Scientist: The target is a DUF1934 family protein from Pseudostreptobacillus hongkongensis.

Target sequence: MEIEFLNLLDNERSVHNIECLMKENKYKFSIEKDEYEISIFDNELHISRMGEISYINKHKKGKITKSNMSLKDMSFDVYIVTTKLDIDDKNINLMYNMYTDRNAINLISSFDIKIKF

Starting minibinder: DEERAERIERKVRKRLREKGLNVPPELISVLVRLVVKRNPDASDEEIEEMVSELFEFFVENGFSPTIFLAAVVASLEFGNLSSLRRELRRLAN

This is the structural model for those sequences.
Amino acid sequence: MEIEFLNLLDNERSVHNIECLMKENKYKFSIEKDEYEISIFDNELHISRMGEISYINKHKKGKITKSNMSLKDMSFDVYIVTTKLDIDDKNINLMYNMYTDRNAINLISSFDIKIKF
Amino acid sequence: DEERAERIERKVRKRLREKGLNVPPELISVLVRLVVKRNPDASDEEIEEMVSELFEFFVENGFSPTIFLAAVVASLEFGNLSSLRRELRRLAN
């Protein structure tokens, strides 16, 4: 599995070639001691991370969703607007924006994630 | 390693305290680990300076902890310290 992460505001890119465990609609993998799980649904994608930073991001095209993020003893909410979600047998193409507010006014950053199986 | 991060964290806390800046210790710890991970060739002094500058910027611009933490999360997998500083400057506008 190849995962490419791109921050669209600063063009910083990382690429990971990793083994994943697949079962039904779930893909589990690790990057640098962080555990990730991608759950694929009909028109939805959930990405969870467990480690130094923990979260569950729920992606549905054109919808705003809340993600509660944890950092040690601190937690905070961000709001995610998914602008692209294309899933087929071999590829996931995900684009989303991260905001501080539920009205999606204060943009934190914008991301492009490409996963190739 | 964790020992290196702890040493740098103590130096950052001391420096911020001397400047009268009140920053939560957990936030300092997370940022130091991020900077060490993203700058493996940087010296302890370079990392101390980078982290201290970011917290000075954080306090100077009156960011909420939520905004700062969200910017840190956005940088963890995709960017380096330069991207975090740029994102914070944009948010301060």

Colleague: All structures and outcomes here are computed, with each verdict resting on a predicted interface score rather than an experiment.

Scientist: What does the binder swap Lys37Arg do?

Colleague: It is expected to give a stronger binder, and becomes the reference. In helix 2, Lys37 pairs with target Glu32 but sits near the target's positive Arg49. Arg37 pairs with target Glu52 instead, which may ease that repulsion. Binder Arg86 also gains a salt bridge to target Glu12.

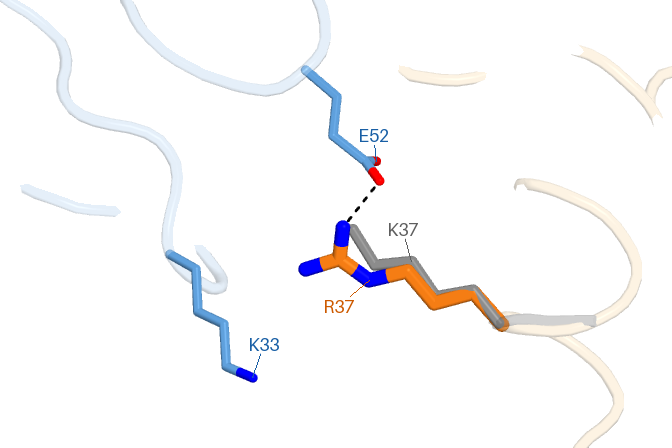
Lys37Arg near target Lys33 and Glu52, with the old side chain gray, the new one orange and target residues blue. These views use one predicted model apiece and draw its polar contacts as dashes; some don't hold up in repeat predictions, and the text doesn't count them.

Scientist: And Phe78Val, in helix 4?

Colleague: That is inferior by the score, so Phe78 stays. Its ring lies against target Ile3, Phe5, Tyr36, Ile47 and Ile113. With valine the binder cannot be placed reliably, perhaps because a short side chain cannot span that hydrophobic patch.

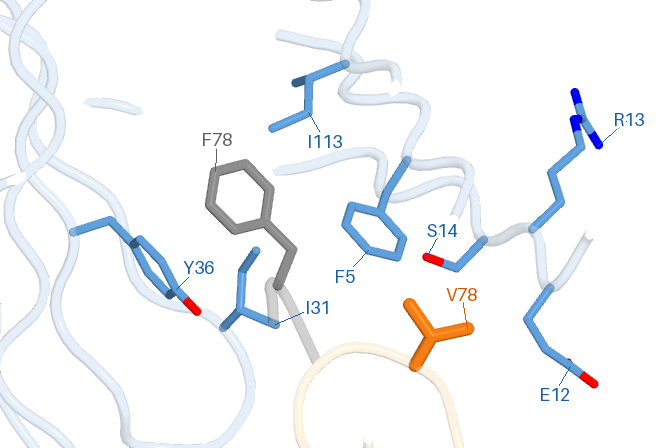
Phe78Val overlaid on the earlier pose, near target Phe5, Ile31, Tyr36 and Ile113.

Scientist: How about Arg86Lys, in helix 5?

Colleague: The score is essentially level, and the reference keeps arginine. Both side chains form a salt bridge with target Glu12, so either positive group seems to serve.

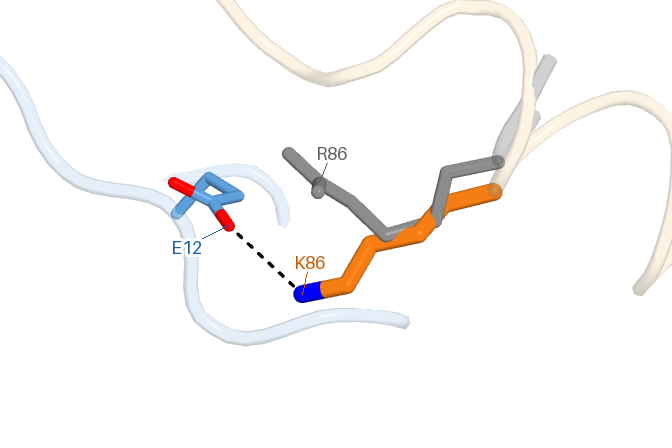
Arg86Lys beside target Glu12.

Scientist: What if Phe78Leu and Arg90Met come together?

Colleague: The pair is expected to make a weaker binder and is dropped. Leu78 retains target Phe5 but trades the rest of the hydrophobic patch for Asn7 and Glu12. Met90 still touches target Leu9 but lacks arginine's hydrogen bond to the backbone of target Ile108. Either loss could matter.

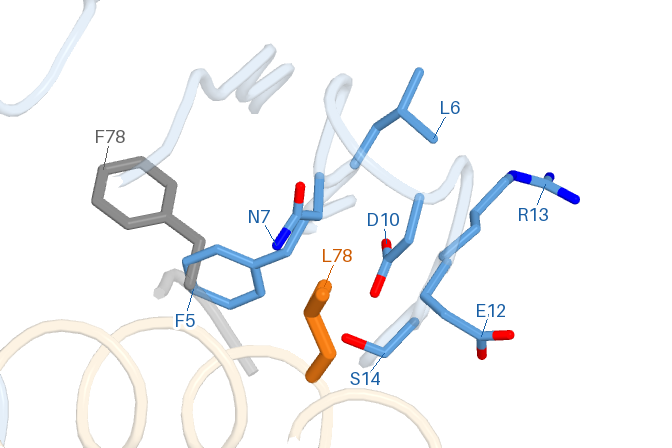
Phe78Leu, overlaid on the new pose, near target Phe5, Asn7 and Glu12.

Scientist: What happens with Glu77Gln?

Colleague: By the score it is inferior, and the docking becomes uncertain, so Glu77 stays. This helix 4 residue rests against target Phe5 and Phe111, hydrogen-bonds to Tyr55 and forms a salt bridge with Arg49. Glutamine is similar in shape but neutral, which suggests the charge matters.

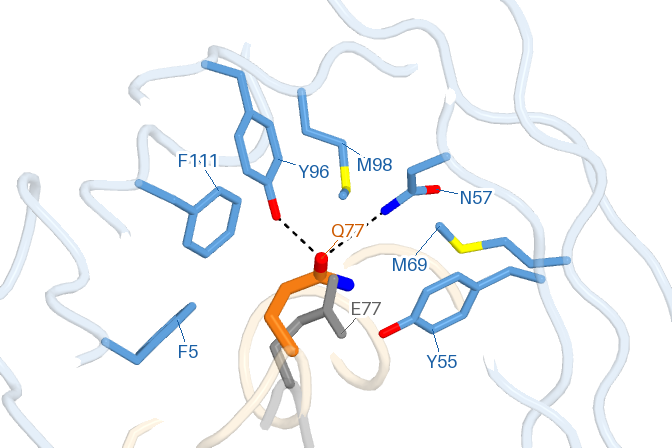
Glu77Gln among target Phe5, Tyr55 and Phe111.

Scientist: And Glu26Leu, back in helix 2?

Colleague: A much weaker binder is expected, with no dependable pose, and the swap is discarded. Glu26 lies against target Met74. Leucine would seem a natural partner for methionine, so that contact doesn't explain the drop.

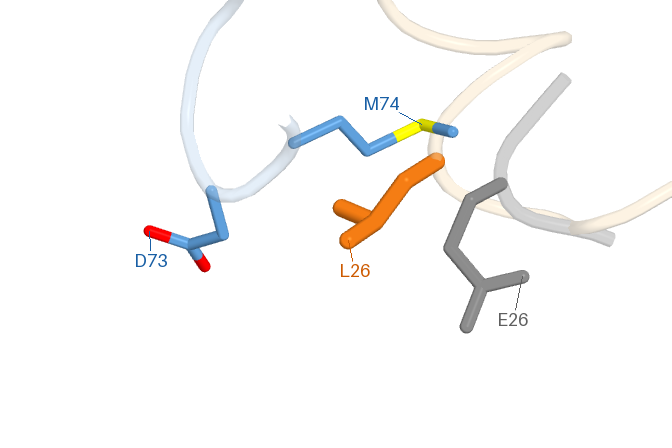
Glu26Leu near target Asp73 and Met74.

Scientist: How do Thr66Ile, Ile67Leu and Val73Ala fare together?

Colleague: They are inferior by the score, and none is kept. In the reference these helix 4 residues meet the target, Thr66 at Phe76, Ile67 at Thr100, and Val73 at Ile53 and Met69. The variant's placement is doubtful. Alanine may leave a hydrophobic gap, but this step cannot single out one swap.

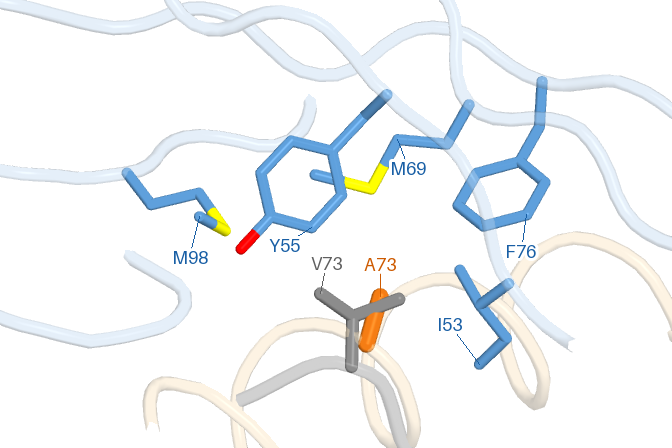
Val73Ala near target Ile53, Met69 and Phe76.

Scientist: What about Leu34Val?

Colleague: This one is superior by the score and becomes the reference. Leu34, in helix 2, only grazes target Glu52, and Val34 makes no persistent target contact. Binder Val72, however, now reaches target Leu71. The benefit may be indirect, with the smaller side chain letting the helices settle differently.

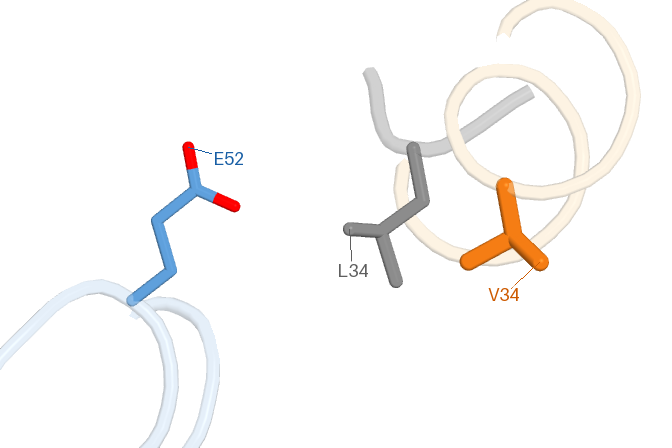
Leu34Val near target Glu52.

Scientist: One helical turn earlier, what does Val30Ser do?

Colleague: It is far inferior by the score, so Val30 remains. Valine nestles against target Leu71, Lys72 and Met74, whereas the serine variant has no trustworthy pose. A small polar side chain probably covers that largely greasy surface poorly.

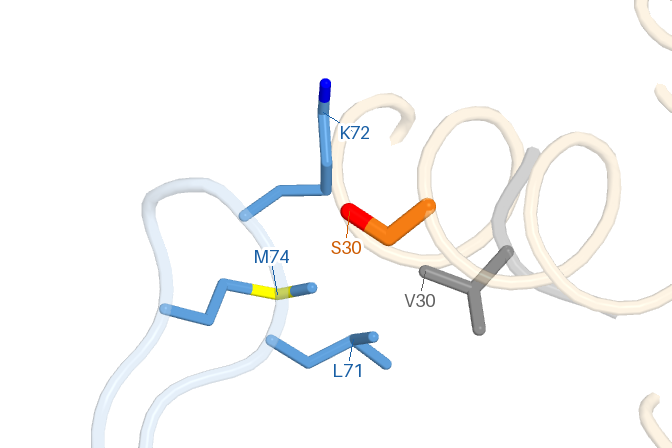
Val30Ser beside target Leu71, Lys72 and Met74.

Scientist: And Phe78Thr?

Colleague: The variant is expected to be a weaker binder, and the reference is unchanged. Thr78 meets target Asn7 and Glu12, giving up the ring's broad hydrophobic contact. Elsewhere, binder Val30 loses target Lys72, binder Val72 loses target Leu71, and binder Arg38 approaches the like charge of target Arg49. New hydrogen bonds to target Ser14 and Glu12 apparently don't compensate.

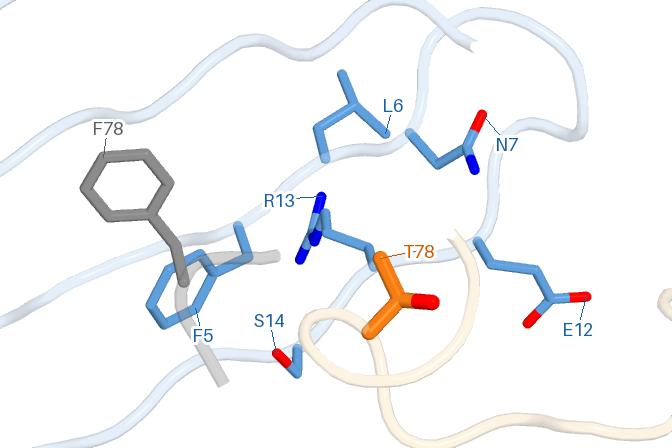
Phe78Thr, overlaid on the new pose, near target Phe5, Asn7 and Glu12.

Scientist: What comes of combining Arg37Tyr, Glu77Gln and Asn80Tyr?

Colleague: We expect a far weaker binder, with unreliable docking, so all three are left behind. They remove the charges that let Arg37 pair with target Glu52 and Glu77 with target Arg49, and put a bulky ring in the loop where Asn80 touches target Phe5. Glu77Gln is unfavorable alone, but the other two swaps can't be judged separately.

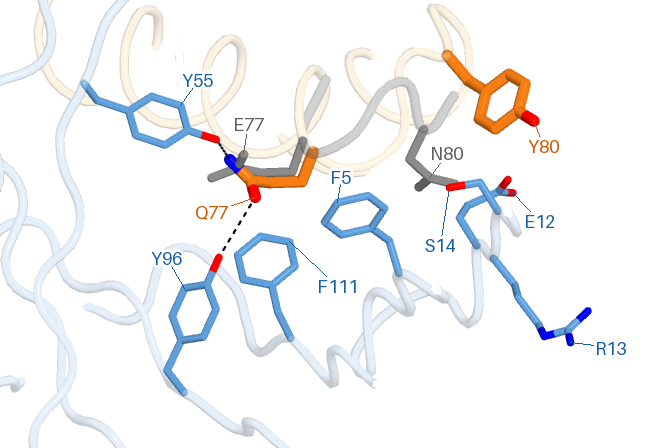
Glu77Gln and Asn80Tyr near target Phe5, Glu12, Tyr55 and Phe111.

Scientist: And Glu26Gly with Arg33Tyr and Phe78Thr?

Colleague: That combination is far superior by the score and becomes the reference. Arg33 sits near target Lys72, positive beside positive, while Tyr33 lies against that lysine, plausibly replacing repulsion with a snug contact. Gly26 only brushes target Met74, and Thr78 touches target Phe5 and Glu12. Binder Val34 also gains target Leu71, and binder Thr66 gains target Thr100.

Scientist: But isn't Phe78Thr unfavorable alone?

Colleague: Yes, on the same reference. So the gain appears to need one or both helix 2 swaps, though we can't say which, or whether threonine helps in their company.

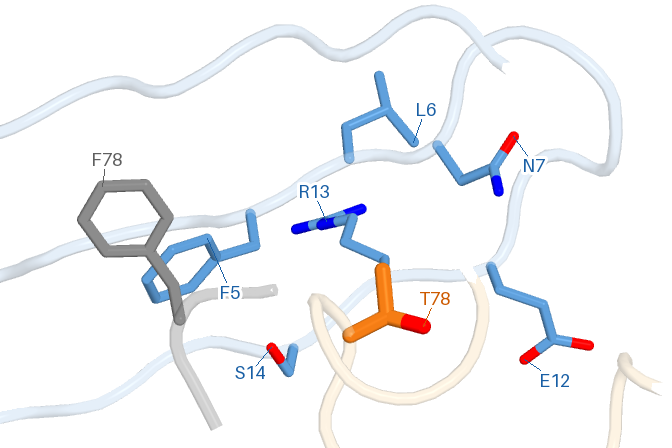
Phe78Thr, overlaid on the new pose, near target Phe5 and Glu12.

Scientist: Does Met50Phe, in helix 3, change anything?

Colleague: The score is about the same, and Met50 stays. Neither side chain keeps contact with the target, which probably explains the indifference.

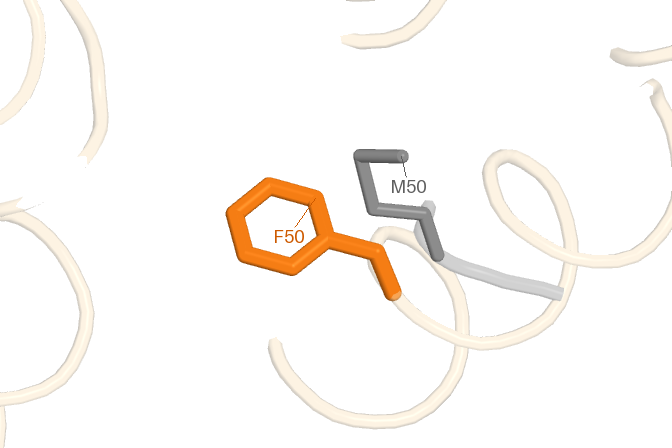
Met50Phe, with no target residue close enough to draw.

Scientist: How about Leu91Ile, in helix 5?

Colleague: Predicted binding is comparable, so the reference holds. Both isomers rest against target Ile108, and that hydrophobic contact seems to tolerate either branching pattern.

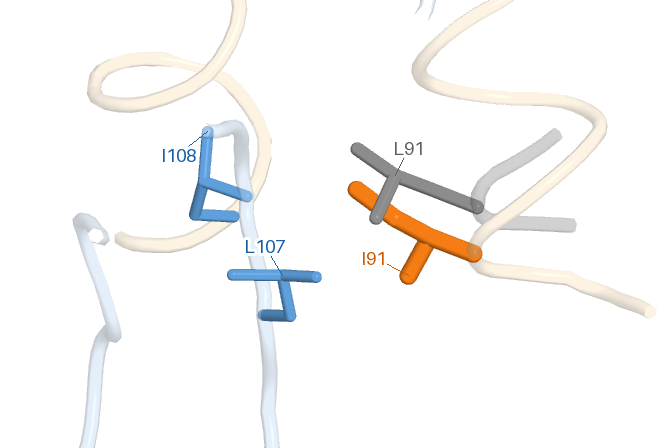
Leu91Ile beside target Leu107 and Ile108.

Scientist: What do Val72Ile and Glu87Gln do together?

Colleague: They are expected to yield a stronger binder, and both enter the reference. Ile72, in helix 4, keeps valine's contact with target Leu71 and offers an extra carbon. In helix 5, Glu87 skims target Ser109, while Gln87 skims target Asn7 and Asp10. Fuller packing or less negative charge near that aspartate could each contribute. Binder Thr78 also gains target Leu6, and binder Ser83 gains target Glu12.

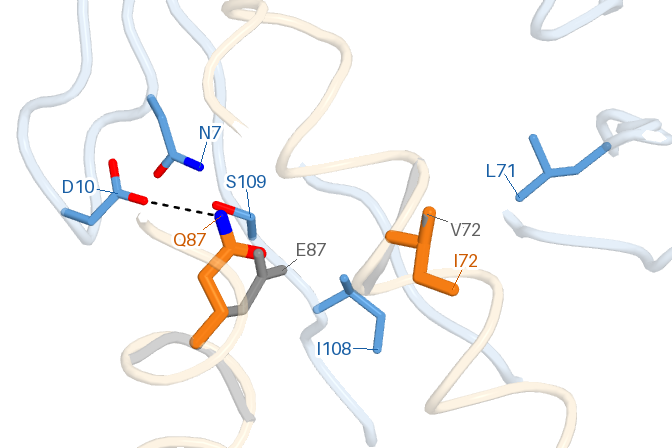
Val72Ile and Glu87Gln with target Leu71, Asn7, Asp10 and Ser109.

Scientist: And Val30Thr with Ile67Lys?

Colleague: They roughly tie with the reference by the score and aren't adopted. Thr30 keeps target Leu71 but loses Met74, and binder Ser29 loses its hydrogen bond to target Lys72. Position 67 has only glancing contact with target Thr100 and Ile108 either way. Threonine may be tolerated because, unlike serine, it preserves valine's branched shape, although the rest of the binder differs too.

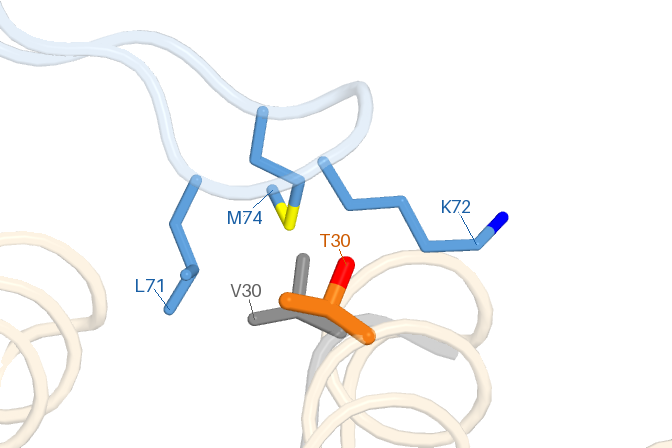
Val30Thr near target Leu71, Lys72 and Met74.

Scientist: Which design is best overall?

Colleague: The one carrying Glu26Gly, Arg33Tyr, Leu34Val, Lys37Arg, Val72Ile, Phe78Thr and Glu87Gln. It is expected to be a much stronger binder than the start, and its interface is predicted with confidence.

Final sequence: DEERAERIERKVRKRLREKGLNVPPGLISVLVYVVVRRNPDASDEEIEEMVSELFEFFVENGFSPTIFLAAIVASLETGNLSSLRRQLRRLAN

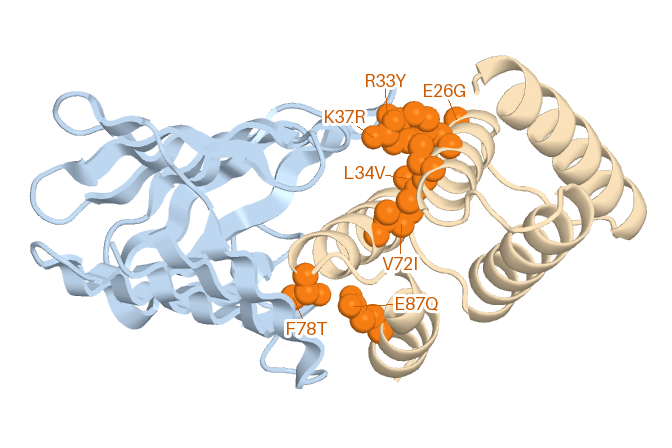
The final complex, with the target pale blue, the binder pale orange and side chains that differ from the start as orange spheres.

Scientist: So what does this target want from a binder?

Colleague: The predictions favor hydrophobic cover for target Ile53, Met69, Leu71, Met74 and Phe76, supplied by binder Leu27, Val30 and Val34 in helix 2 and Leu69, Ile72, Val73 and Leu76 in helix 4. Target Ile108 accepts leucine or isoleucine at binder position 91.

Around that, they favor matched charges: binder Glu77 for target Arg49, binder Arg37 for target Glu52, and arginine or lysine at binder position 86 for target Glu12. The best design also sets Tyr33 against target Lys72 and hydrogen-bonds Arg90 to the target backbone, though neither is tested alone.

On the binder, they disfavor serine at 30, leucine at 26 and neutral glutamine at 77. Position 78 depends on context: replacing phenylalanine alone with valine or threonine is unfavorable, yet threonine belongs to the best design, alongside Gly26 and Tyr33.